# Nanobody variants against a Sulfitobacter RNase NYN domain-containing protein

Target sequence, possibly a single domain of the protein: MKPNLLIDGSNVLFWVGNKPQADIPALVTRALVARRFIPAVYFDNSIFLHMQQDLIDQLATLAHVVIAPAGTPADALLLEASGQGRRQIVSNDRFRAWRTQHPALQAKWLVTGRIEKGGRASFSKKLKPALL

Starting nanobody (VHH): QVQLVESGGGLVQAGGSLRLSCAASGRTSGISAMGWFRRAPGKEREFVATINWSRGSTFYTDSVKGRFTISRDHAKNTVSLQMNSLRPEDTAVYYCAATLTYVVNSGPEDVDYWGQGTRVTVSA

Computed backbone of the complex, before any changes:
């Protein structure tokens, strides 16, 4: 099945407490799968400093998991995979450093979110329903 | 350019074992992961297993967990798939795959280089 939503895993990792929380990427991914998305989750190579292999493997049962090679920013892979907004990106990053390389980047391609006090993931109203 | 050459396919009885091997040559320094896919008659190619080239981390499709083992040998630039407790439903053409970006549970669209395939037939 082809992914129809992209998740900035390296960004999502920091949604709670502004520090890496190894279980949050799966929590966010499960919430989006429950809404019938087929996600792909992207990480910088540094993810191996923050997530144990068993958590990465668990995430891979829910979604495609893509880890950028050393020297390649995951943001570059994410923006390329977006296909000029064909697939939205779940991230609280605005990708401002990428505007020169991606001058057509639009805010509506980006879906922000957070983890509520009860532990539930919530997303901005920009998130389009999973139709494909 | 990377070339992948599989070997080790054949005919085996159910319950038996077979070891597939895949040698990579060419500009292999960019390979992040190698793995195996298979295509049963009348079906799509499906993911079987991956191995992260540098770290050795492995990931398997559910139907082969506990029966198949993927391994790599840096000195020989090879990846192998040890297949134990084979079943008739494991009958397929097995393809070696290499990716420039590590995708833990890759699909066919993630693969940068394919081998030509080696046939495995498991008889009842």
């Amino acid at each position: 099945m082809k992914p129809n939503l992209l998740i900035d895993g390296s960004n999502v990792l920091f949604w709670v407490g502004n520090k890496p929380q190894a279980d949050i990427p799966a929590l966010v991914t499960r919430a989006l799968v429950a809404r019938r998305f087929i996600p792909a989750v992207y990480f910088d190579n540094s993810i191996f400093l923050h997530m144990q292999q068993d958590l990465i493997d668990q995430l891979a049962t829910l979604a495609h998991v893509v880890i950028a090679p050393a020297g390649t920013p995951a943001d570059a892979l994410l923006l390329e995979a977006s296909g000029q907004g064909r697939r939205q990106i779940v991230s609280n990053d605005r990708f401002r450093a990428w505007r020169t390389q991606h001058p057509a980047l639009q805010a509506k391609w980006l879906v922000t979110g957070r983890i509520e006090k009860g532990g539930r993931a919530s997303f901005s109203k920009k998130l389009k329903p999973a139709l494909l | 350019q990377v070339q992948l050459v599989e070997s080790g396919g054949g005919l085996v009885q159910a319950g038996g074992s077979l070891r597939l091997s895949c040698a990579a040559s060419g500009r292999t320094s960019g390979i992040s992961a190698m793995g195996w896919f298979r295509r049963a008659p009348g079906k799509e190619r499906e993911f079987v297993a991956t191995i992260n080239w540098s770290r050795g981390s492995t990931f398997y499709t559910d139907s082969v967990k506990g029966r198949f083992t993927i391994s790599r040998d840096h000195a020989k630039n090879t990846v192998s798939l040890q297949m134990n407790s084979l079943r008739p439903e494991d009958t397929a053409v097995y393809y070696c795959a290499a990716t420039l970006t590590y995708v833990v549970n890759s699909g066919p669209e993630d693969v940068d280089y394919w081998g030509q395939g080696t046939r495995v037939t498991v008889s009842a």

The site combines a target strand, His64 to Ile67, with nearby helical residues. The nanobody's CDR3 pairs with the strand through backbone hydrogen bonds, while CDR2 meets target Phe48, Gln53, Asp57 and Ala60. Numbering is sequential along each chain, not by an antibody scheme.

All structures and outcomes here are computed predictions, with no binding measurements behind them.

## 1. N105S

Q: CDR3 Asn105 rests against target Ala60 and hydrogen-bonds to the backbone of Ala60, Ala63 and Val65. What does N105S do?

A: The variant ranks lower than the start, which remains the running best. Ser105 only grazes target Ala60 and His64, and is probably too short to replace the amide's hydrogen bonds.

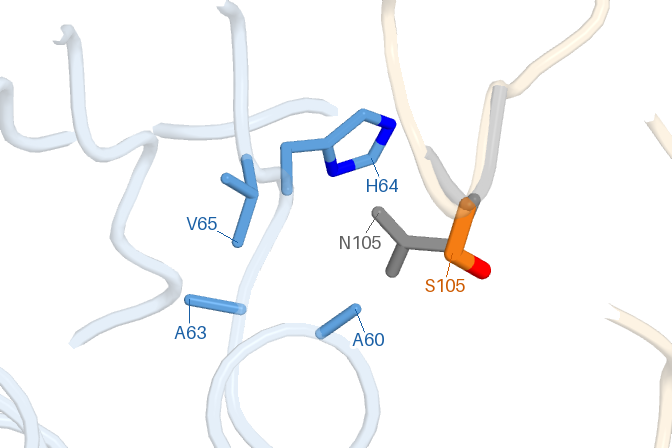
N105S, with the old side chain gray, the new one orange, and target Ala60, Ala63, His64 and Val65 blue. These views use one predicted model apiece and draw its polar contacts as dashes; the discussion ignores those that don't recur across predictions.

## 2. R55G+S57I

Q: In CDR2, Arg55 lies against target Phe48, and Ser57 touches and hydrogen-bonds to target Gln53. How does R55G+S57I fare?

A: It ranks lower. Gly55 has no stable contact, while Ile57 meets target Phe48, Gln53 and Ile56 without serine's hydrogen bond. Nanobody Thr58, Val103 and Val104 gain contacts, though Val104 leaves target Ala60. Lost arginine packing or a looser loop may outweigh the gains, but neither mutation is tested alone.

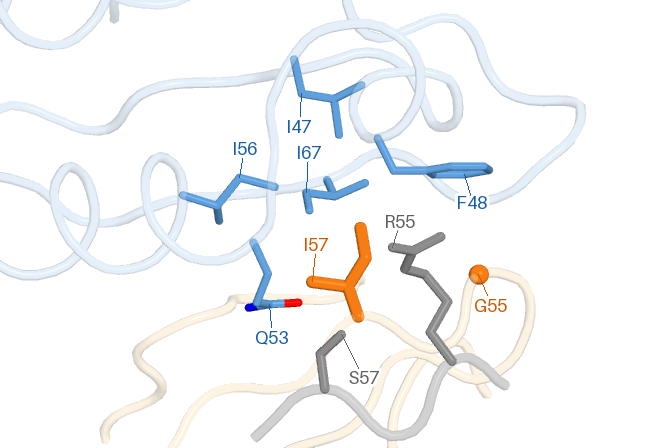
R55G+S57I with target Ile47, Phe48, Gln53, Ile56 and Ile67.

## 3. T58V+F59H

Q: CDR2 Thr58 brushes target Asp57, and its neighbor Phe59 covers target Asp57 and Ala60. What follows from T58V+F59H?

A: The pair ranks below the running best. Val58 skims target Gln53 and Asp57, while His59 hydrogen-bonds to Asp57 but gives up Ala60. The new bond may not repay the lost nonpolar contact, although Val58 could also be responsible.

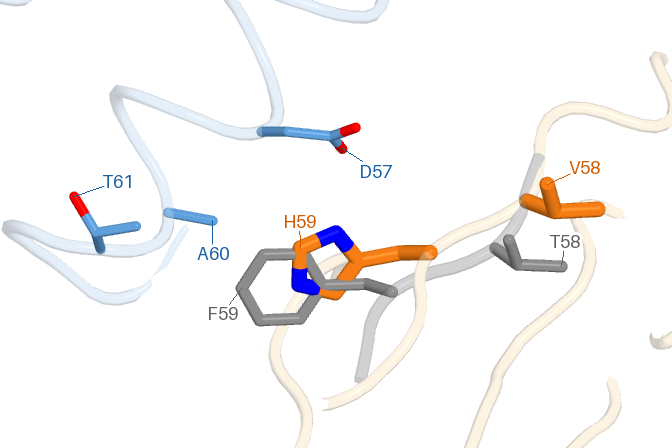
T58V+F59H with target Asp57, Ala60 and Thr61.

## 4. N105I

Q: Nanobody Asn105 bonds to the target backbone at Ala60, Ala63 and Val65. What happens with N105I, similar in size but nonpolar?

A: This variant ranks far lower. The nanobody cannot be placed reliably on the target, so there are no contacts to interpret. Isoleucine's side chain cannot hydrogen-bond, and would plausibly cover polar backbone groups without satisfying them.

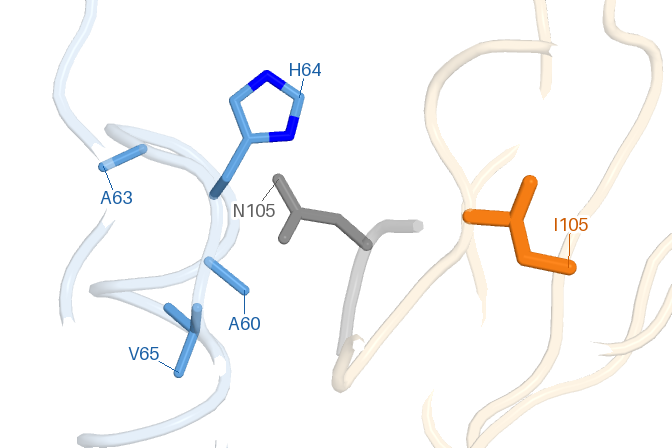
N105I with target Ala60, Ala63, His64 and Val65.

## 5. T101V

Q: CDR3 Thr101 lightly touches target Val66, Ile67, Pro69 and Leu77. How does T101V compare?

A: It ranks higher and becomes the running best. Val101 settles against target Leu77. Exchanging a hydroxyl for a methyl preserves the branched shape and likely suits this hydrophobic patch better.

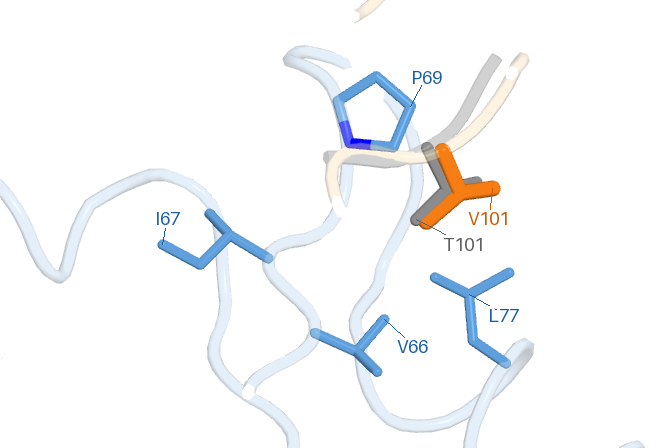
T101V with target Val66, Ile67, Pro69 and Leu77.

## 6. T99L

Q: CDR3 Thr99 makes no lasting contact with the target. What is the effect of T99L?

A: The design ranks lower, so threonine stays. Leu99 also remains off the target, but nanobody Tyr102 loses its contact with target Phe48. Position 99 may therefore help shape the loop.

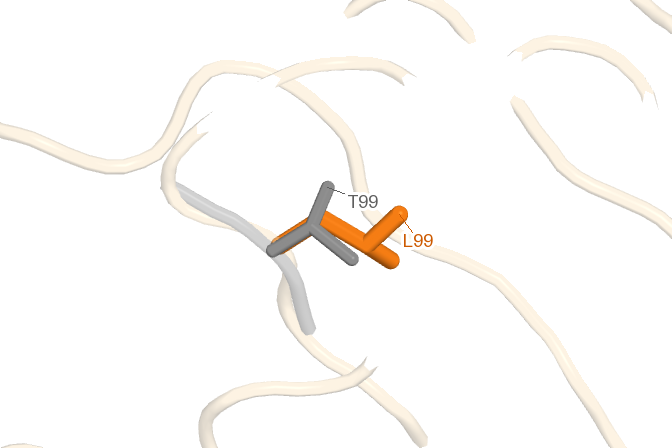
T99L, with no target residue near enough to draw.

## 7. F59Y

Q: The ring of nanobody Phe59 sits against target Asp57 and Ala60. What comes of adding a hydroxyl with F59Y?

A: The rank is about the same, and Phe59 is retained. Tyr59 touches the same residues, suggesting that the shared ring does the work.

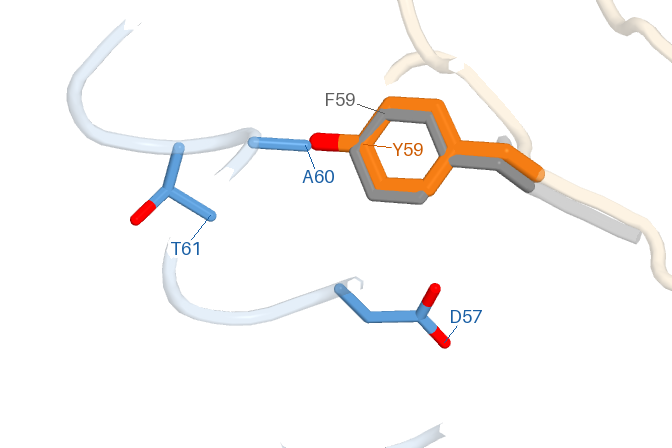
F59Y with target Asp57, Ala60 and Thr61.

## 8. L100K+S106A

Q: In CDR3, Leu100 grazes target Pro69, and Ser106 has no consistent target partner. Where does L100K+S106A land?

A: It ranks higher, and both mutations join the running best. Lys100 still only grazes Pro69 and Ala106 gains no partner. The contacts do not explain the result, and neither mutation can be credited alone.

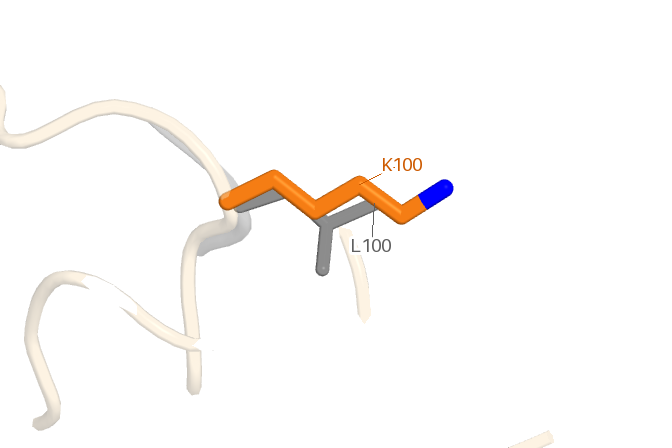
L100K, with no target residue close enough to show.

## 9. Y102N

Q: CDR3 Tyr102 lies against target Phe48 and Ile67, and its backbone hydrogen-bonds to that of Ile67. How does Y102N fare?

A: Far lower is where it ranks, with no dependable placement on the target. A small polar amide probably cannot replace the ring on this hydrophobic surface, and the ring may also steady the backbone pairing.

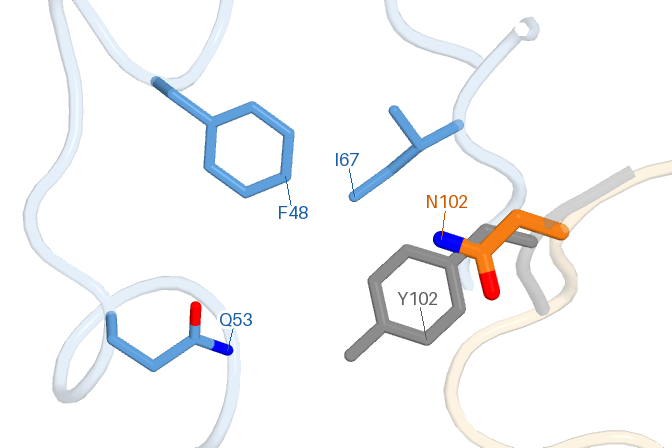
Y102N with target Phe48, Gln53 and Ile67.

## 10. G107I

Q: CDR3 Gly107 has no side chain and no stable target contact. What does G107I do?

A: The variant ranks higher and takes over as the running best. Ile107 packs against target Lys2 and His64, and nanobody Asn105 gains a backbone hydrogen bond to His64. The branched side chain likely adds buried surface while restraining the loop.

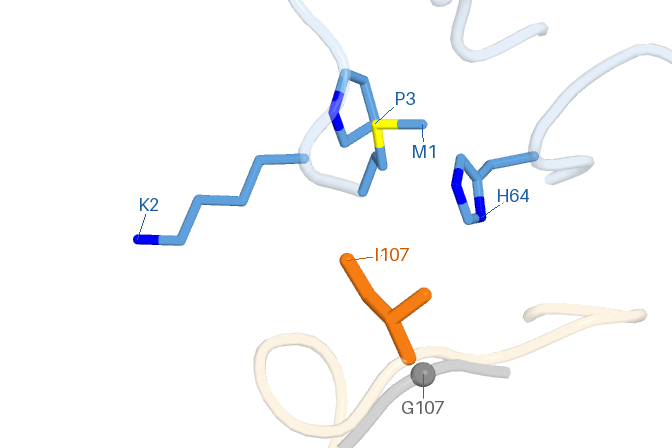
G107I with target Met1, Lys2, Pro3 and His64.

## 11. T58W

Q: CDR2 Thr58 makes only glancing contact with target Asp57. What happens with T58W?

A: It ranks lower and is set aside. Trp58 likewise only skims Asp57, so the contacts offer no explanation. The bulky ring might disturb CDR2 itself.

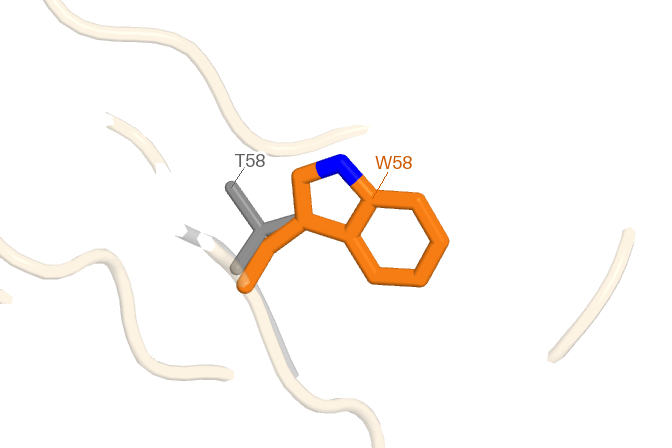
T58W, with no target residue within drawing range.

## 12. K100V+N105E

Q: Nanobody Lys100 brushes target Pro69, while Asn105 hydrogen-bonds to target Ala60, Ala63, His64 and Val65. How does K100V+N105E compare?

A: The pair ranks far below the running best. Val100 still brushes Pro69, but Glu105 loses the hydrogen bonds and scarcely meets Ala60 and His64. Nanobody Ile107 also leaves target Lys2. Glutamate is the likelier cause, since its longer, charged side chain cannot donate to backbone carbonyls, though K100V may contribute.

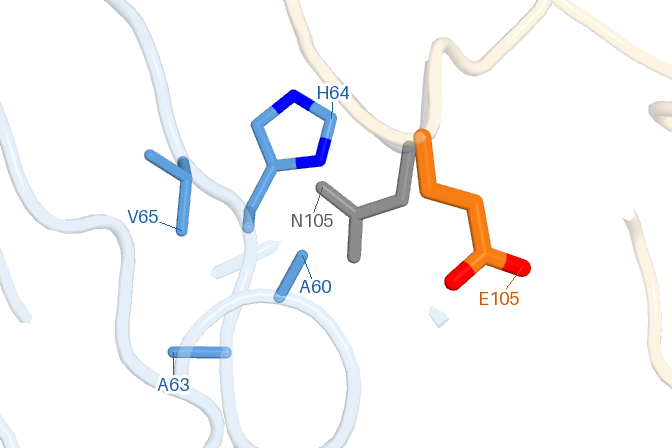
N105E with target Ala60, Ala63, His64 and Val65.

## 13. S57G

Q: CDR2 Ser57 contacts target Gln53 and hydrogen-bonds to it. What is the effect of S57G?

A: The rank hardly moves, and the running best keeps serine. Gly57 loses the bond and only grazes Gln53. That bond seems to add little, perhaps because water can satisfy both partners.

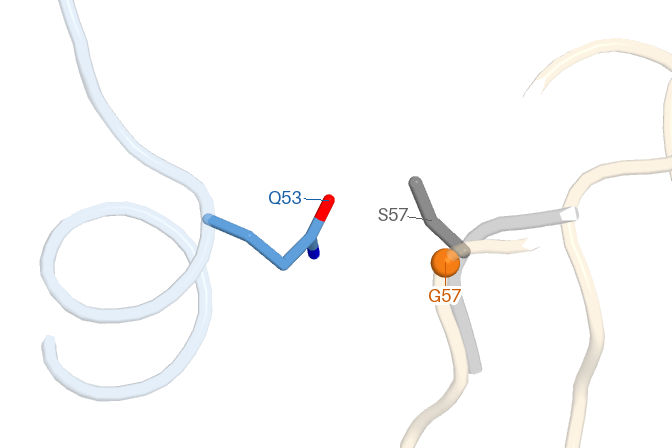
S57G with target Gln53.

## 14. I107V

Q: Nanobody Ile107 rests on target Lys2 and His64. What follows when I107V removes one carbon?

A: The variant ranks lower, so isoleucine stays. Val107 keeps His64 but not Lys2, and nanobody Asn105 loses its backbone bond to His64. Isoleucine's extra reach appears to matter.

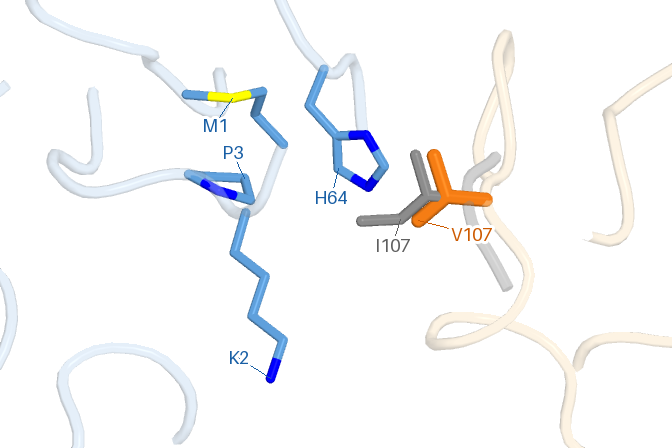
I107V with target Met1, Lys2, Pro3 and His64.

## 15. N105T

Q: Nanobody Asn105 bonds to the backbone of target Ala60, Ala63 and Val65, and also has a backbone bond to His64. Where does N105T land?

A: It ranks lower. Thr105 keeps only the bond to His64. As with serine, a short hydroxyl side chain seems unable to stand in for the amide.

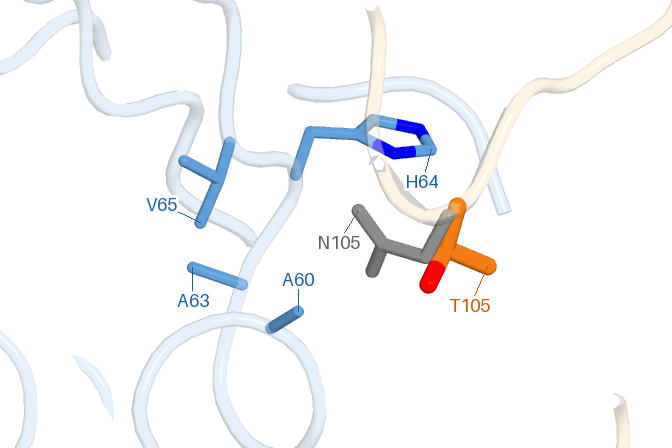
N105T with target Ala60, Ala63, His64 and Val65.

## 16. S32Y+V101I

Q: CDR1 Ser32 lightly touches target Pro69, and CDR3 Val101 sits against target Leu77. How does S32Y+V101I fare?

A: This design ranks far lower. Tyr32 hydrogen-bonds to target Asn45 and rests on Pro69, while Ile101 meets target Val66, Pro69 and Leu77. Nanobody Ile107, however, loses target Lys2. The added bulk may shift CDR3, but the contacts do not readily explain so large a drop, and neither mutation is isolated.

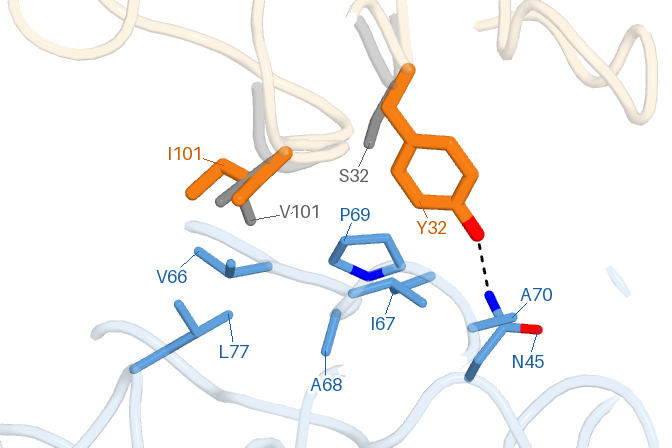
S32Y+V101I with target residues including Asn45, Val66, Pro69 and Leu77.

## The best design and what this target favors

The overall best is variant 10, which carries L100K+T101V+S106A+G107I. It ranks far higher than the start, and its confidently predicted interface also places nanobody Glu109 against target Lys2.

Final sequence: QVQLVESGGGLVQAGGSLRLSCAASGRTSGISAMGWFRRAPGKEREFVATINWSRGSTFYTDSVKGRFTISRDHAKNTVSLQMNSLRPEDTAVYYCAATKVYVVNAIPEDVDYWGQGTRVTVSA

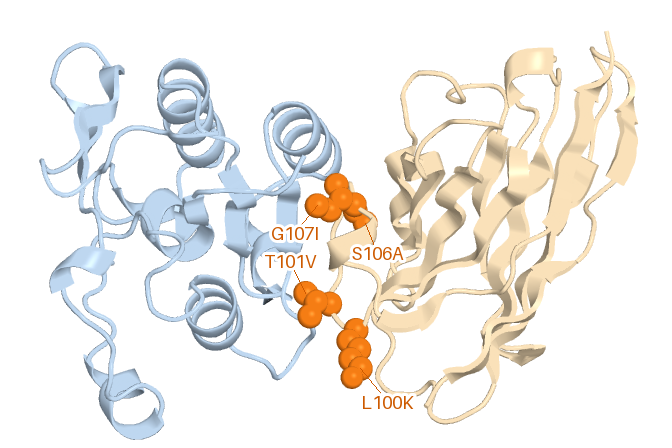
The whole final complex, with the target pale blue, the nanobody pale orange, and side chains that differ from the start as orange spheres.

The predictions favor a CDR3 that pairs with the target strand, joining the backbones of nanobody Tyr102 and Val104 to target Ile67 and Val65, with Val103 against target Val66. They favor a large ring at 102, over target Phe48 and Ile67, and asparagine at 105, whose amide reaches the target backbone. On either side, they prefer fitted nonpolar side chains: valine at 101 for target Leu77, and isoleucine at 107 for target Lys2 and His64. Nanobody Lys100 and Ala106 are supported only as a pair.

In CDR2, phenylalanine and tyrosine serve about equally at 59, as do serine and glycine at 57. Keeping Arg55 against target Phe48 is the cautious choice.

The predictions argue against serine, threonine or isoleucine at 105, and probably glutamate too, as well as asparagine at 102, tryptophan at 58 and leucine at 99. They also disfavor enlarging 32 and 101 together, despite the added contacts. The new packing they favor leaves the existing CDR3 contacts intact.